User: A tryptophan sits among charged side chains on one face of the bacterial small ribosomal subunit protein uS8. How does this nanobody meet it?

Target: MSMSDPVADLLTRIRNANMRNKDSLELLSSRMKLNIVKVLKDEGFITNWELDEKGKFPQLRIWLKYVDDLPVIREIKRISKPGLRLYTKGKDCKPVLNGQGISILSTSKGIMSDRQCRNDNIGGEVLCTVC

Starting nanobody: AVQLQASGGGFVQPGGSLRLSCAASGFTFSLYSMGWFRQAPGKEREFVSYIRARGGTTYYADSVKGRFTISRDNSKNTVYLQMNSLRAEDTATYYCAKLREDGDMTSPSAVEYWGQGTQVTVSS

This is the structural model for those sequences.
């Protein structure tokens, strides 16, 4: 597991689990990963998540969402990377696929969706898109 | 804390029926696949049946297929095992199990948490 880009690690693990039609996946937790997963849950892209703190290192368990055995997450892309950061302003934050998808941003007020960014008129680094 | 409380065991004659229940608490029941395993004296724990969380798909060991039916009621956090046409070789302690998704859910190694167990004795 690469700790150099925990967001990319999370997205790859979700992509791979969806490709294999898995009900859930488990990976090492981090604050960034957990906050992204919370946005995914709130926006309806995953069924649920749990934080398993029983062991030495907290594990993040994610339940993937399917409709008729097809993944709800059709595409999930890393946008801003450690070597190439991408930013947007709150009122300039465009909907993904006319609102059918989302962007997830890192802002001064936390990790949030493009919808929340527009509502609060707050900008940030665009971490990923999901549709 | 995870708790799995199995009940419904007992003594029954060959050809009889029993219904086992397993009440679960301490976790989000609807998210997890659940199973039944059994252990006869002097033998290793063996798979009996499981039911997936998603879609409620059921799987059975060959030795019980057609005689046992697993089901679940997410509103009561309970998994059931209806055992029909019981045979002497079904005599065992039956264990309810909370399963993890990784690997072979017919293996004891896939069990995240074991219930206590309930005795089923089939004897004439």

Model: Binder L31 and Y32 in CDR1 lie against that tryptophan, target W63. In CDR2, R52 and R54 pair with target D23, while E112 in CDR3 pairs with target R61. Numbering is sequential along each chain. All structures and binding effects here are computed, not measured. Each trial alters the incumbent, the best design so far, and is compared with it.

User: What does Y to M at position 32 do?

Model: It is predicted to be very harmful. The tyrosine hydrogen-bonds to target E50 and R61 and rests against W63, whereas the variant has no reliable placement. Methionine lacks both the hydroxyl and the ring, which probably explains the loss.

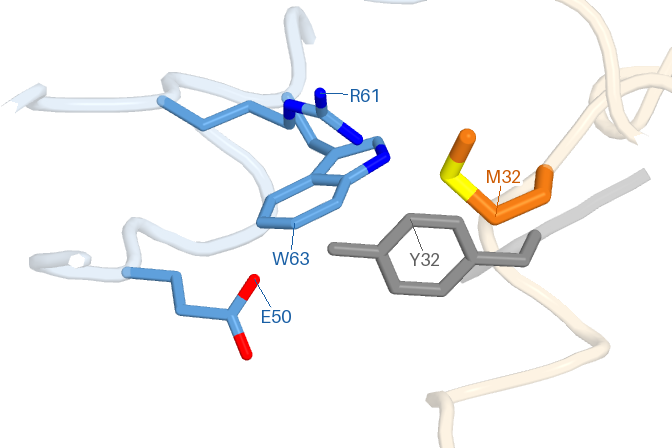
Y to M at position 32, with the old side chain gray, the new one orange, and target E50, R61 and W63 blue. The close-ups each come from a single predicted structure, whose polar contacts are dashed; the description keeps to bonds found in a majority of the models.

User: And L to N at position 31?

Model: This too is predicted to be very harmful. Leucine nestles against target N48 and W63, with a backbone hydrogen bond to W63. With asparagine the pose becomes uncertain, perhaps because a polar amide covers the indole poorly.

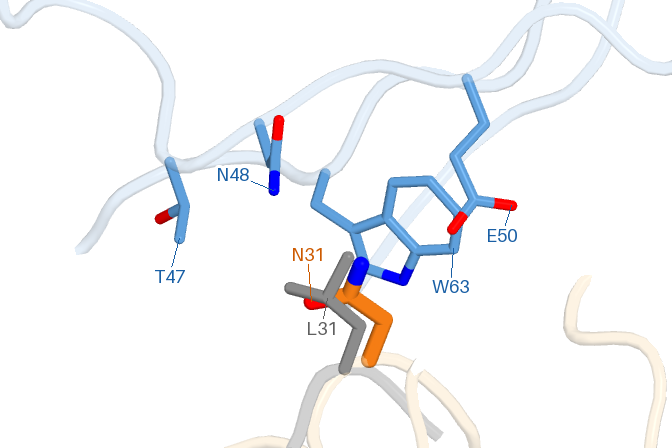
L to N at position 31, beside target T47, N48, E50 and W63.

User: What about G to D at position 103?

Model: The change is predicted to be helpful and enters the incumbent. Glycine has no stable partner, but aspartate forms a salt bridge with target K22, and binder E101 now leans on that lysine too. Complementary charge plausibly secures CDR3.

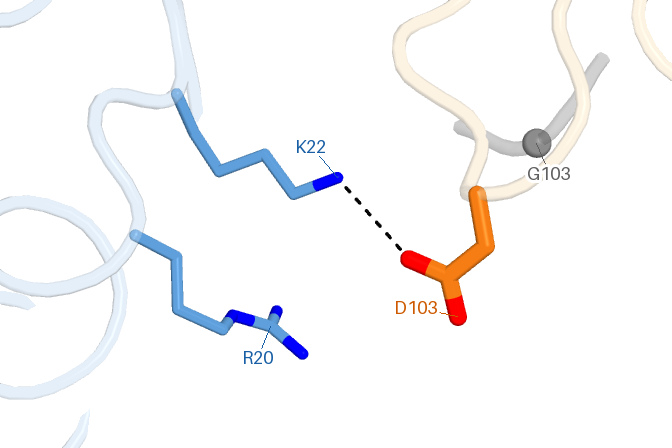
G to D at position 103, with target R20 and K22.

User: Suppose R to K at position 54 comes with E to R at position 112?

Model: Together they are predicted to be very harmful. Binder R54 forms salt bridges with target D23 and D69, lies against Y66 and hydrogen-bonds to the N21 backbone; binder E112 pairs with target R61. The variant cannot be placed with confidence. Lysine may span the acids poorly, and the new arginine may repel R61, but their effects are not separated.

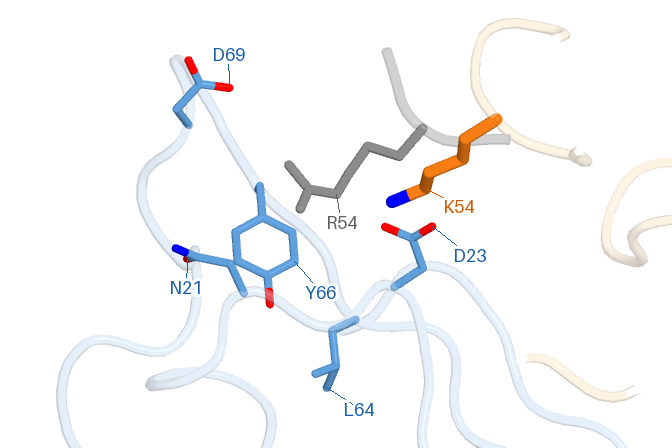
R to K at position 54, near target N21, D23, Y66 and D69.

User: How does R to W at position 100 fare?

Model: It is predicted to be helpful and is carried forward. The arginine makes no consistent contact, while tryptophan spreads across target S24, L25, E26, R61 and W63. Its broad ring likely buries this strand surface. Binder E112 also gains a salt bridge with target K54, though it nears the like-charged D52.

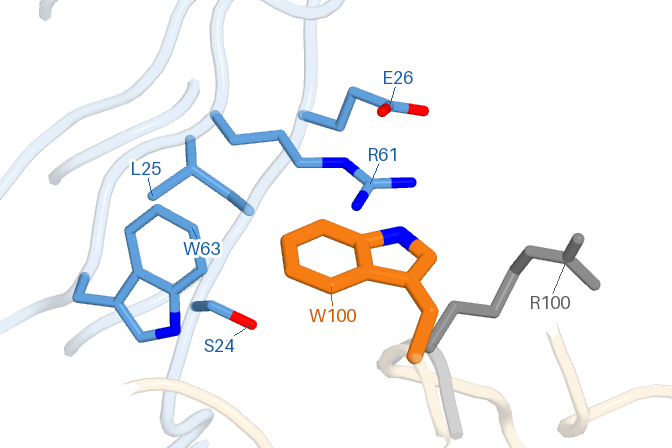
R to W at position 100, with target S24, L25, E26, R61 and W63.

User: And L to F at position 31?

Model: That is predicted to be harmful, so leucine stays. Phenylalanine keeps the contacts with target N48 and W63, including the backbone hydrogen bond, and adds E50. These contacts do not explain the decline.

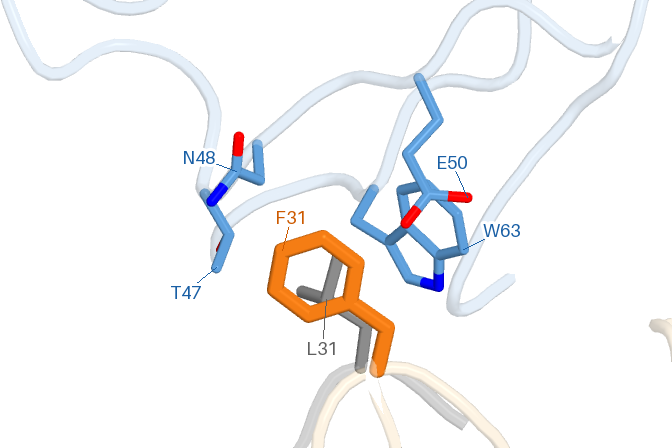
L to F at position 31, beside target T47, N48, E50 and W63.

User: What of L to M at position 31 with R to Y at position 52?

Model: The pair is predicted to be very harmful. In the incumbent, L31 meets target N48 and W63, and binder R52 pairs with target D23; the variant has no dependable pose. Losing the positive charge could matter, as could replacing a branched side chain with a flexible one.

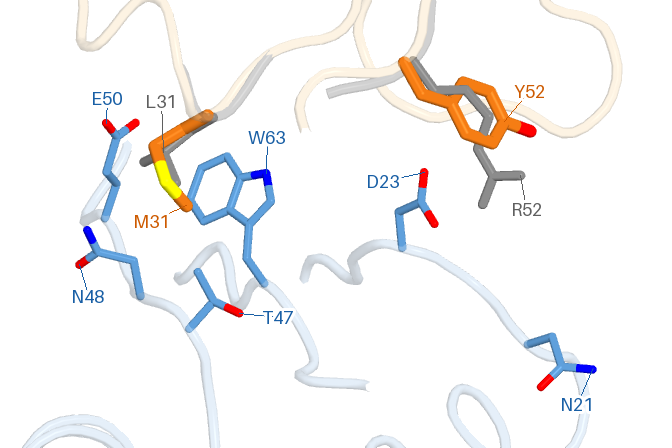
L to M at position 31 and R to Y at position 52, overlaid on the earlier pose, with target D23, N48 and W63.

User: And Y to R at position 32 with Y to L at position 113?

Model: This combination is predicted to be strongly harmful. Binder Y32 engages target E50, R61 and W63, while binder Y113 only grazes target K54. The new interface is unresolved. Position 32 is the likelier cause, since arginine would face target R61, but the trial does not isolate it.

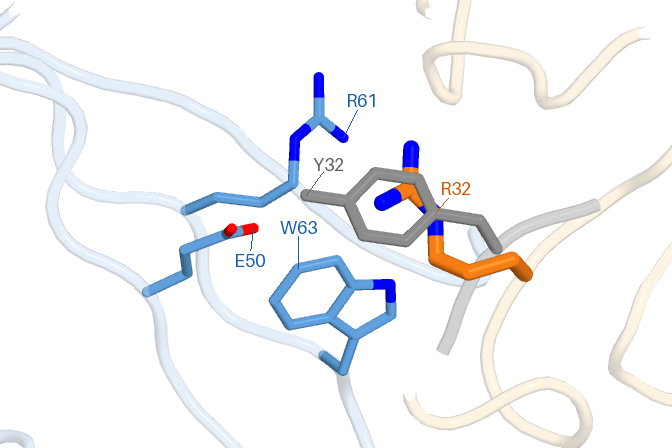
Y to R at position 32, with target E50, R61 and W63.

User: What happens with R to Y at position 54?

Model: Tyrosine is predicted to be very harmful here. Arginine lies along target Y66 and bridges D23 and D69, and without it no trustworthy arrangement emerges. A neutral ring presumably cannot stand in for those salt bridges.

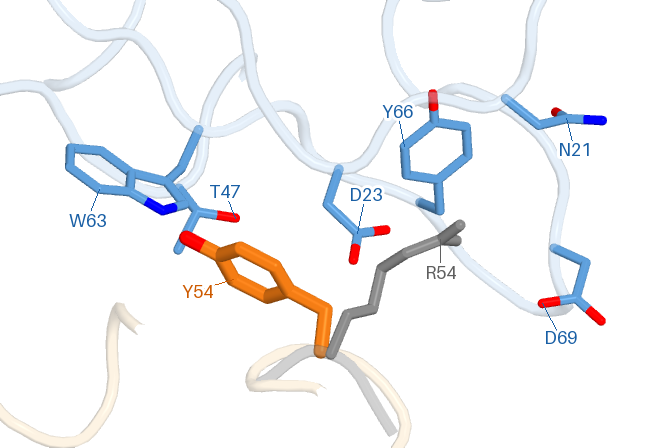
R to Y at position 54, overlaid on the earlier pose, near target D23, Y66 and D69.

User: How about W to D at position 100?

Model: It is predicted to be very harmful. The indole's coverage of target S24, L25, E26, R61 and W63 gives way to an uncertain pose. Aspartate is probably too small and polar for that surface.

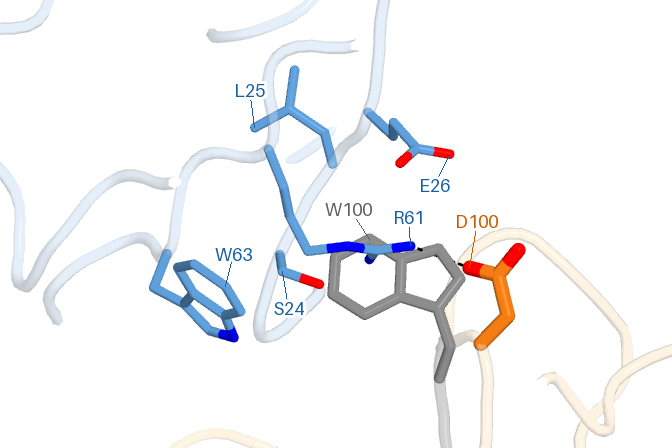
W to D at position 100, with target S24, L25, E26, R61 and W63.

User: And W to Y at position 100 with E to D at position 101?

Model: Jointly they are predicted to be very harmful. Of the tryptophan's partners, tyrosine retains only target R61. At position 101, glutamate's contact with target K22 is replaced by aspartate's hydrogen bonds to K22, D23 and S24, which apparently do not compensate.

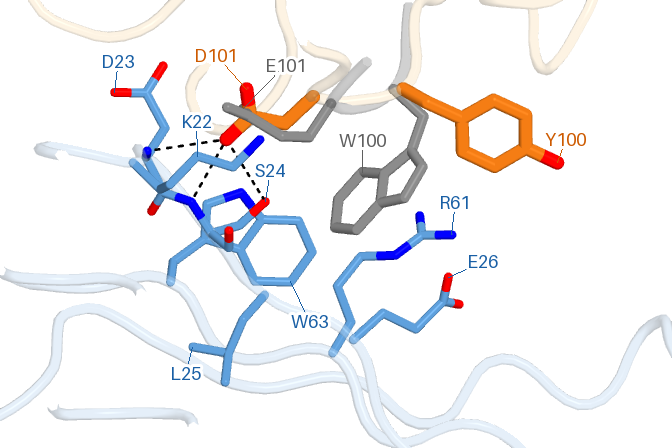
W to Y at position 100 and E to D at position 101, with target K22, D23, S24, R61 and W63.

User: What does E to D at position 101 do alone?

Model: Alone it is predicted to be harmless, about level with the incumbent, which keeps E101. Aspartate trades the contact with target K22 for hydrogen bonds to S24 and the D23 backbone, while binder E112 loses its bridge to target K54. Either acid sits near the negative charge of D23. This points to the tyrosine as the main problem in the previous trial.

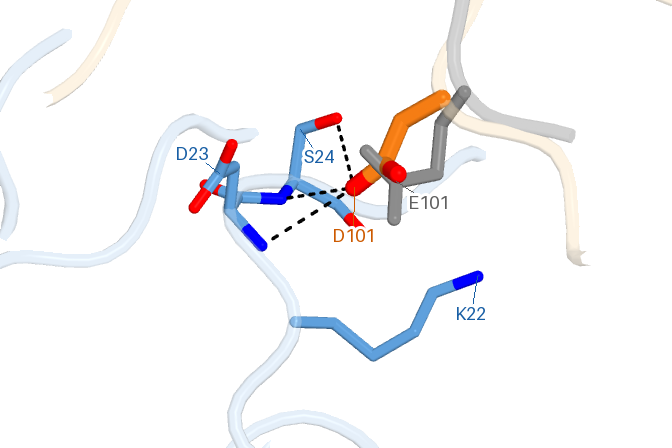
E to D at position 101, beside target K22, D23 and S24.

User: What about R to H at position 52?

Model: Histidine is predicted to be very harmful. Arginine forms a salt bridge with target D23, and the variant finds no convincing placement. A shorter, mostly neutral side chain is unlikely to sustain that pairing.

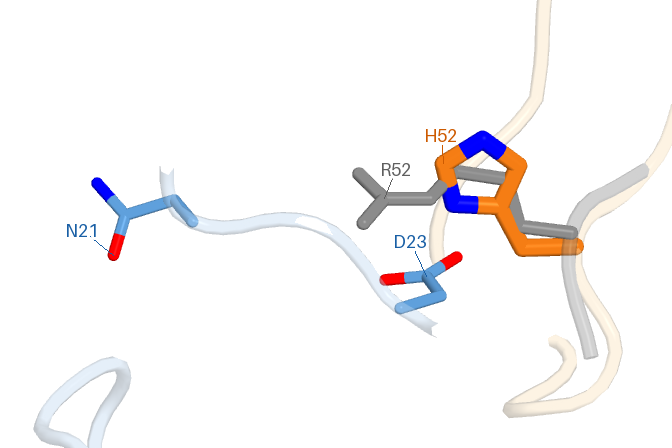
R to H at position 52, overlaid on the earlier pose, with target N21 and D23.

User: And W to E at position 100?

Model: This change is predicted to be severely harmful. Glutamate merely brushes target R61, abandoning the rest of the tryptophan's patch. Binder E112 no longer sits near target D52, but any relief seems insufficient. With arginine, aspartate and tyrosine also inferior, the position appears to favor a large ring system.

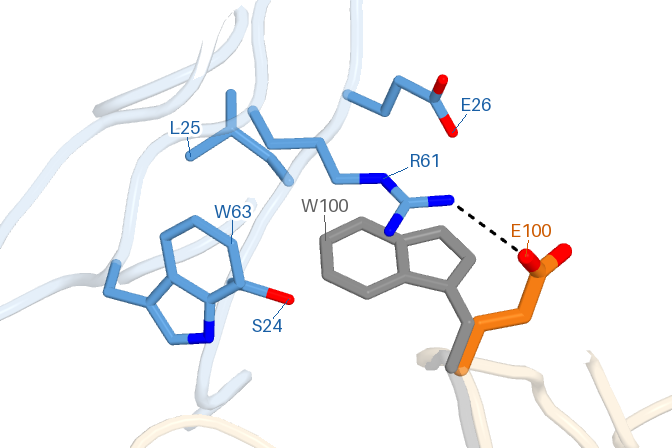
W to E at position 100, with target S24, L25, E26, R61 and W63.

User: How does Y to H at position 32 turn out?

Model: It is predicted to be very harmful. The complex can no longer be modelled reliably. Histidine is aromatic and polar, but may be too short to bond with target E50 and R61 while resting on W63 as tyrosine does.

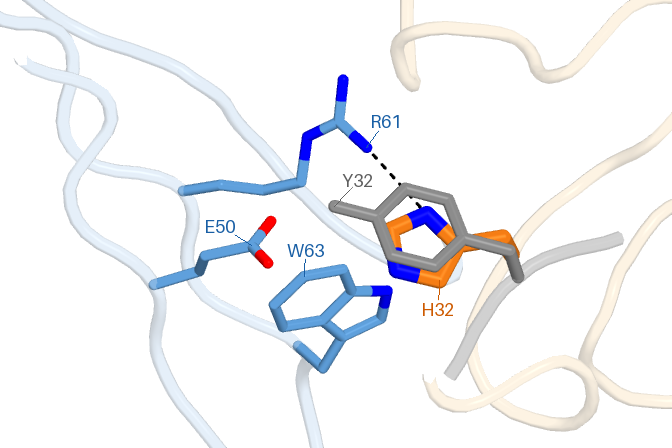
Y to H at position 32, with target E50, R61 and W63.

User: And T to N at position 28 with S to N at position 33?

Model: The two are predicted to be helpful together, and both are kept. Threonine's hydrogen bond to target E50 gives way to glancing contact with N48 and E50. Position 33, previously without a steady partner, just reaches target D23. Such light contacts do not account for the gain, and neither change can be credited alone.

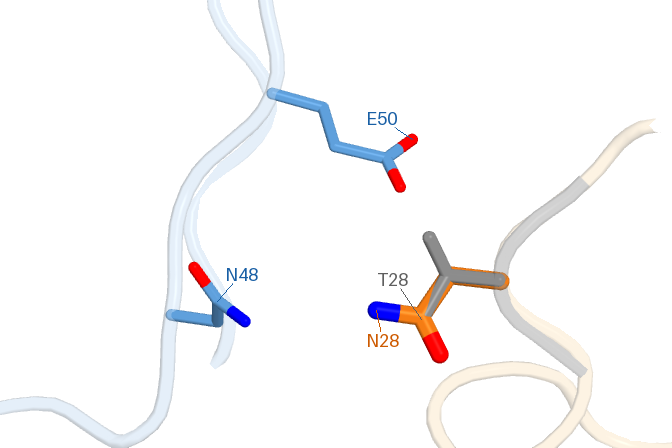
T to N at position 28, near target N48 and E50.

User: Which design comes out best overall?

Model: The incumbent is now: AVQLQASGGGFVQPGGSLRLSCAASGFNFSLYNMGWFRQAPGKEREFVSYIRARGGTTYYADSVKGRFTISRDNSKNTVYLQMNSLRAEDTATYYCAKLWEDDDMTSPSAVEYWGQGTQVTVSS

It carries T to N at position 28, S to N at position 33, R to W at position 100 and G to D at position 103. It is predicted to be far better than the start, with a confidently modelled interface.

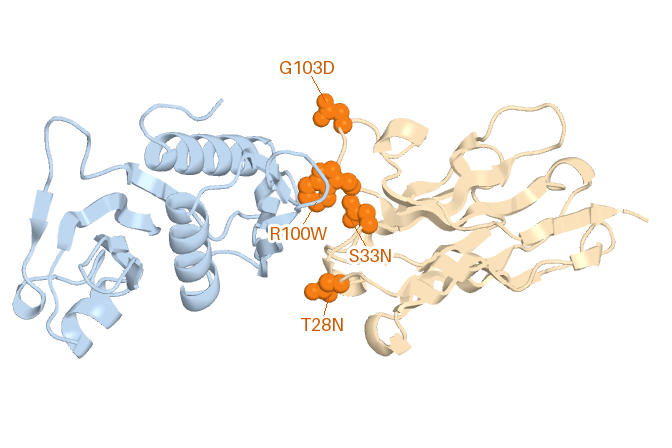
The final complex, with the target pale blue, the binder pale orange and side chains that differ from the start as orange spheres.

User: What does this target want from a binder?

Model: The predictions favor covering target W63 with leucine at binder position 31, tyrosine at 32 and tryptophan at 100, the tyrosine also bonding to target E50 and R61. Around this core they favor matched charges: arginines at 52 and 54 for target D23, the latter also reaching D69; aspartate at 103 for target K22; and probably glutamate at 112, never varied alone, for target K54 and R61. Position 101 accepts either acid, and asparagines at 28 and 33 are favored as a pair.

They argue against acids or a smaller ring at 100, asparagine or phenylalanine at 31, replacing the tyrosine at 32, and giving up either CDR2 arginine.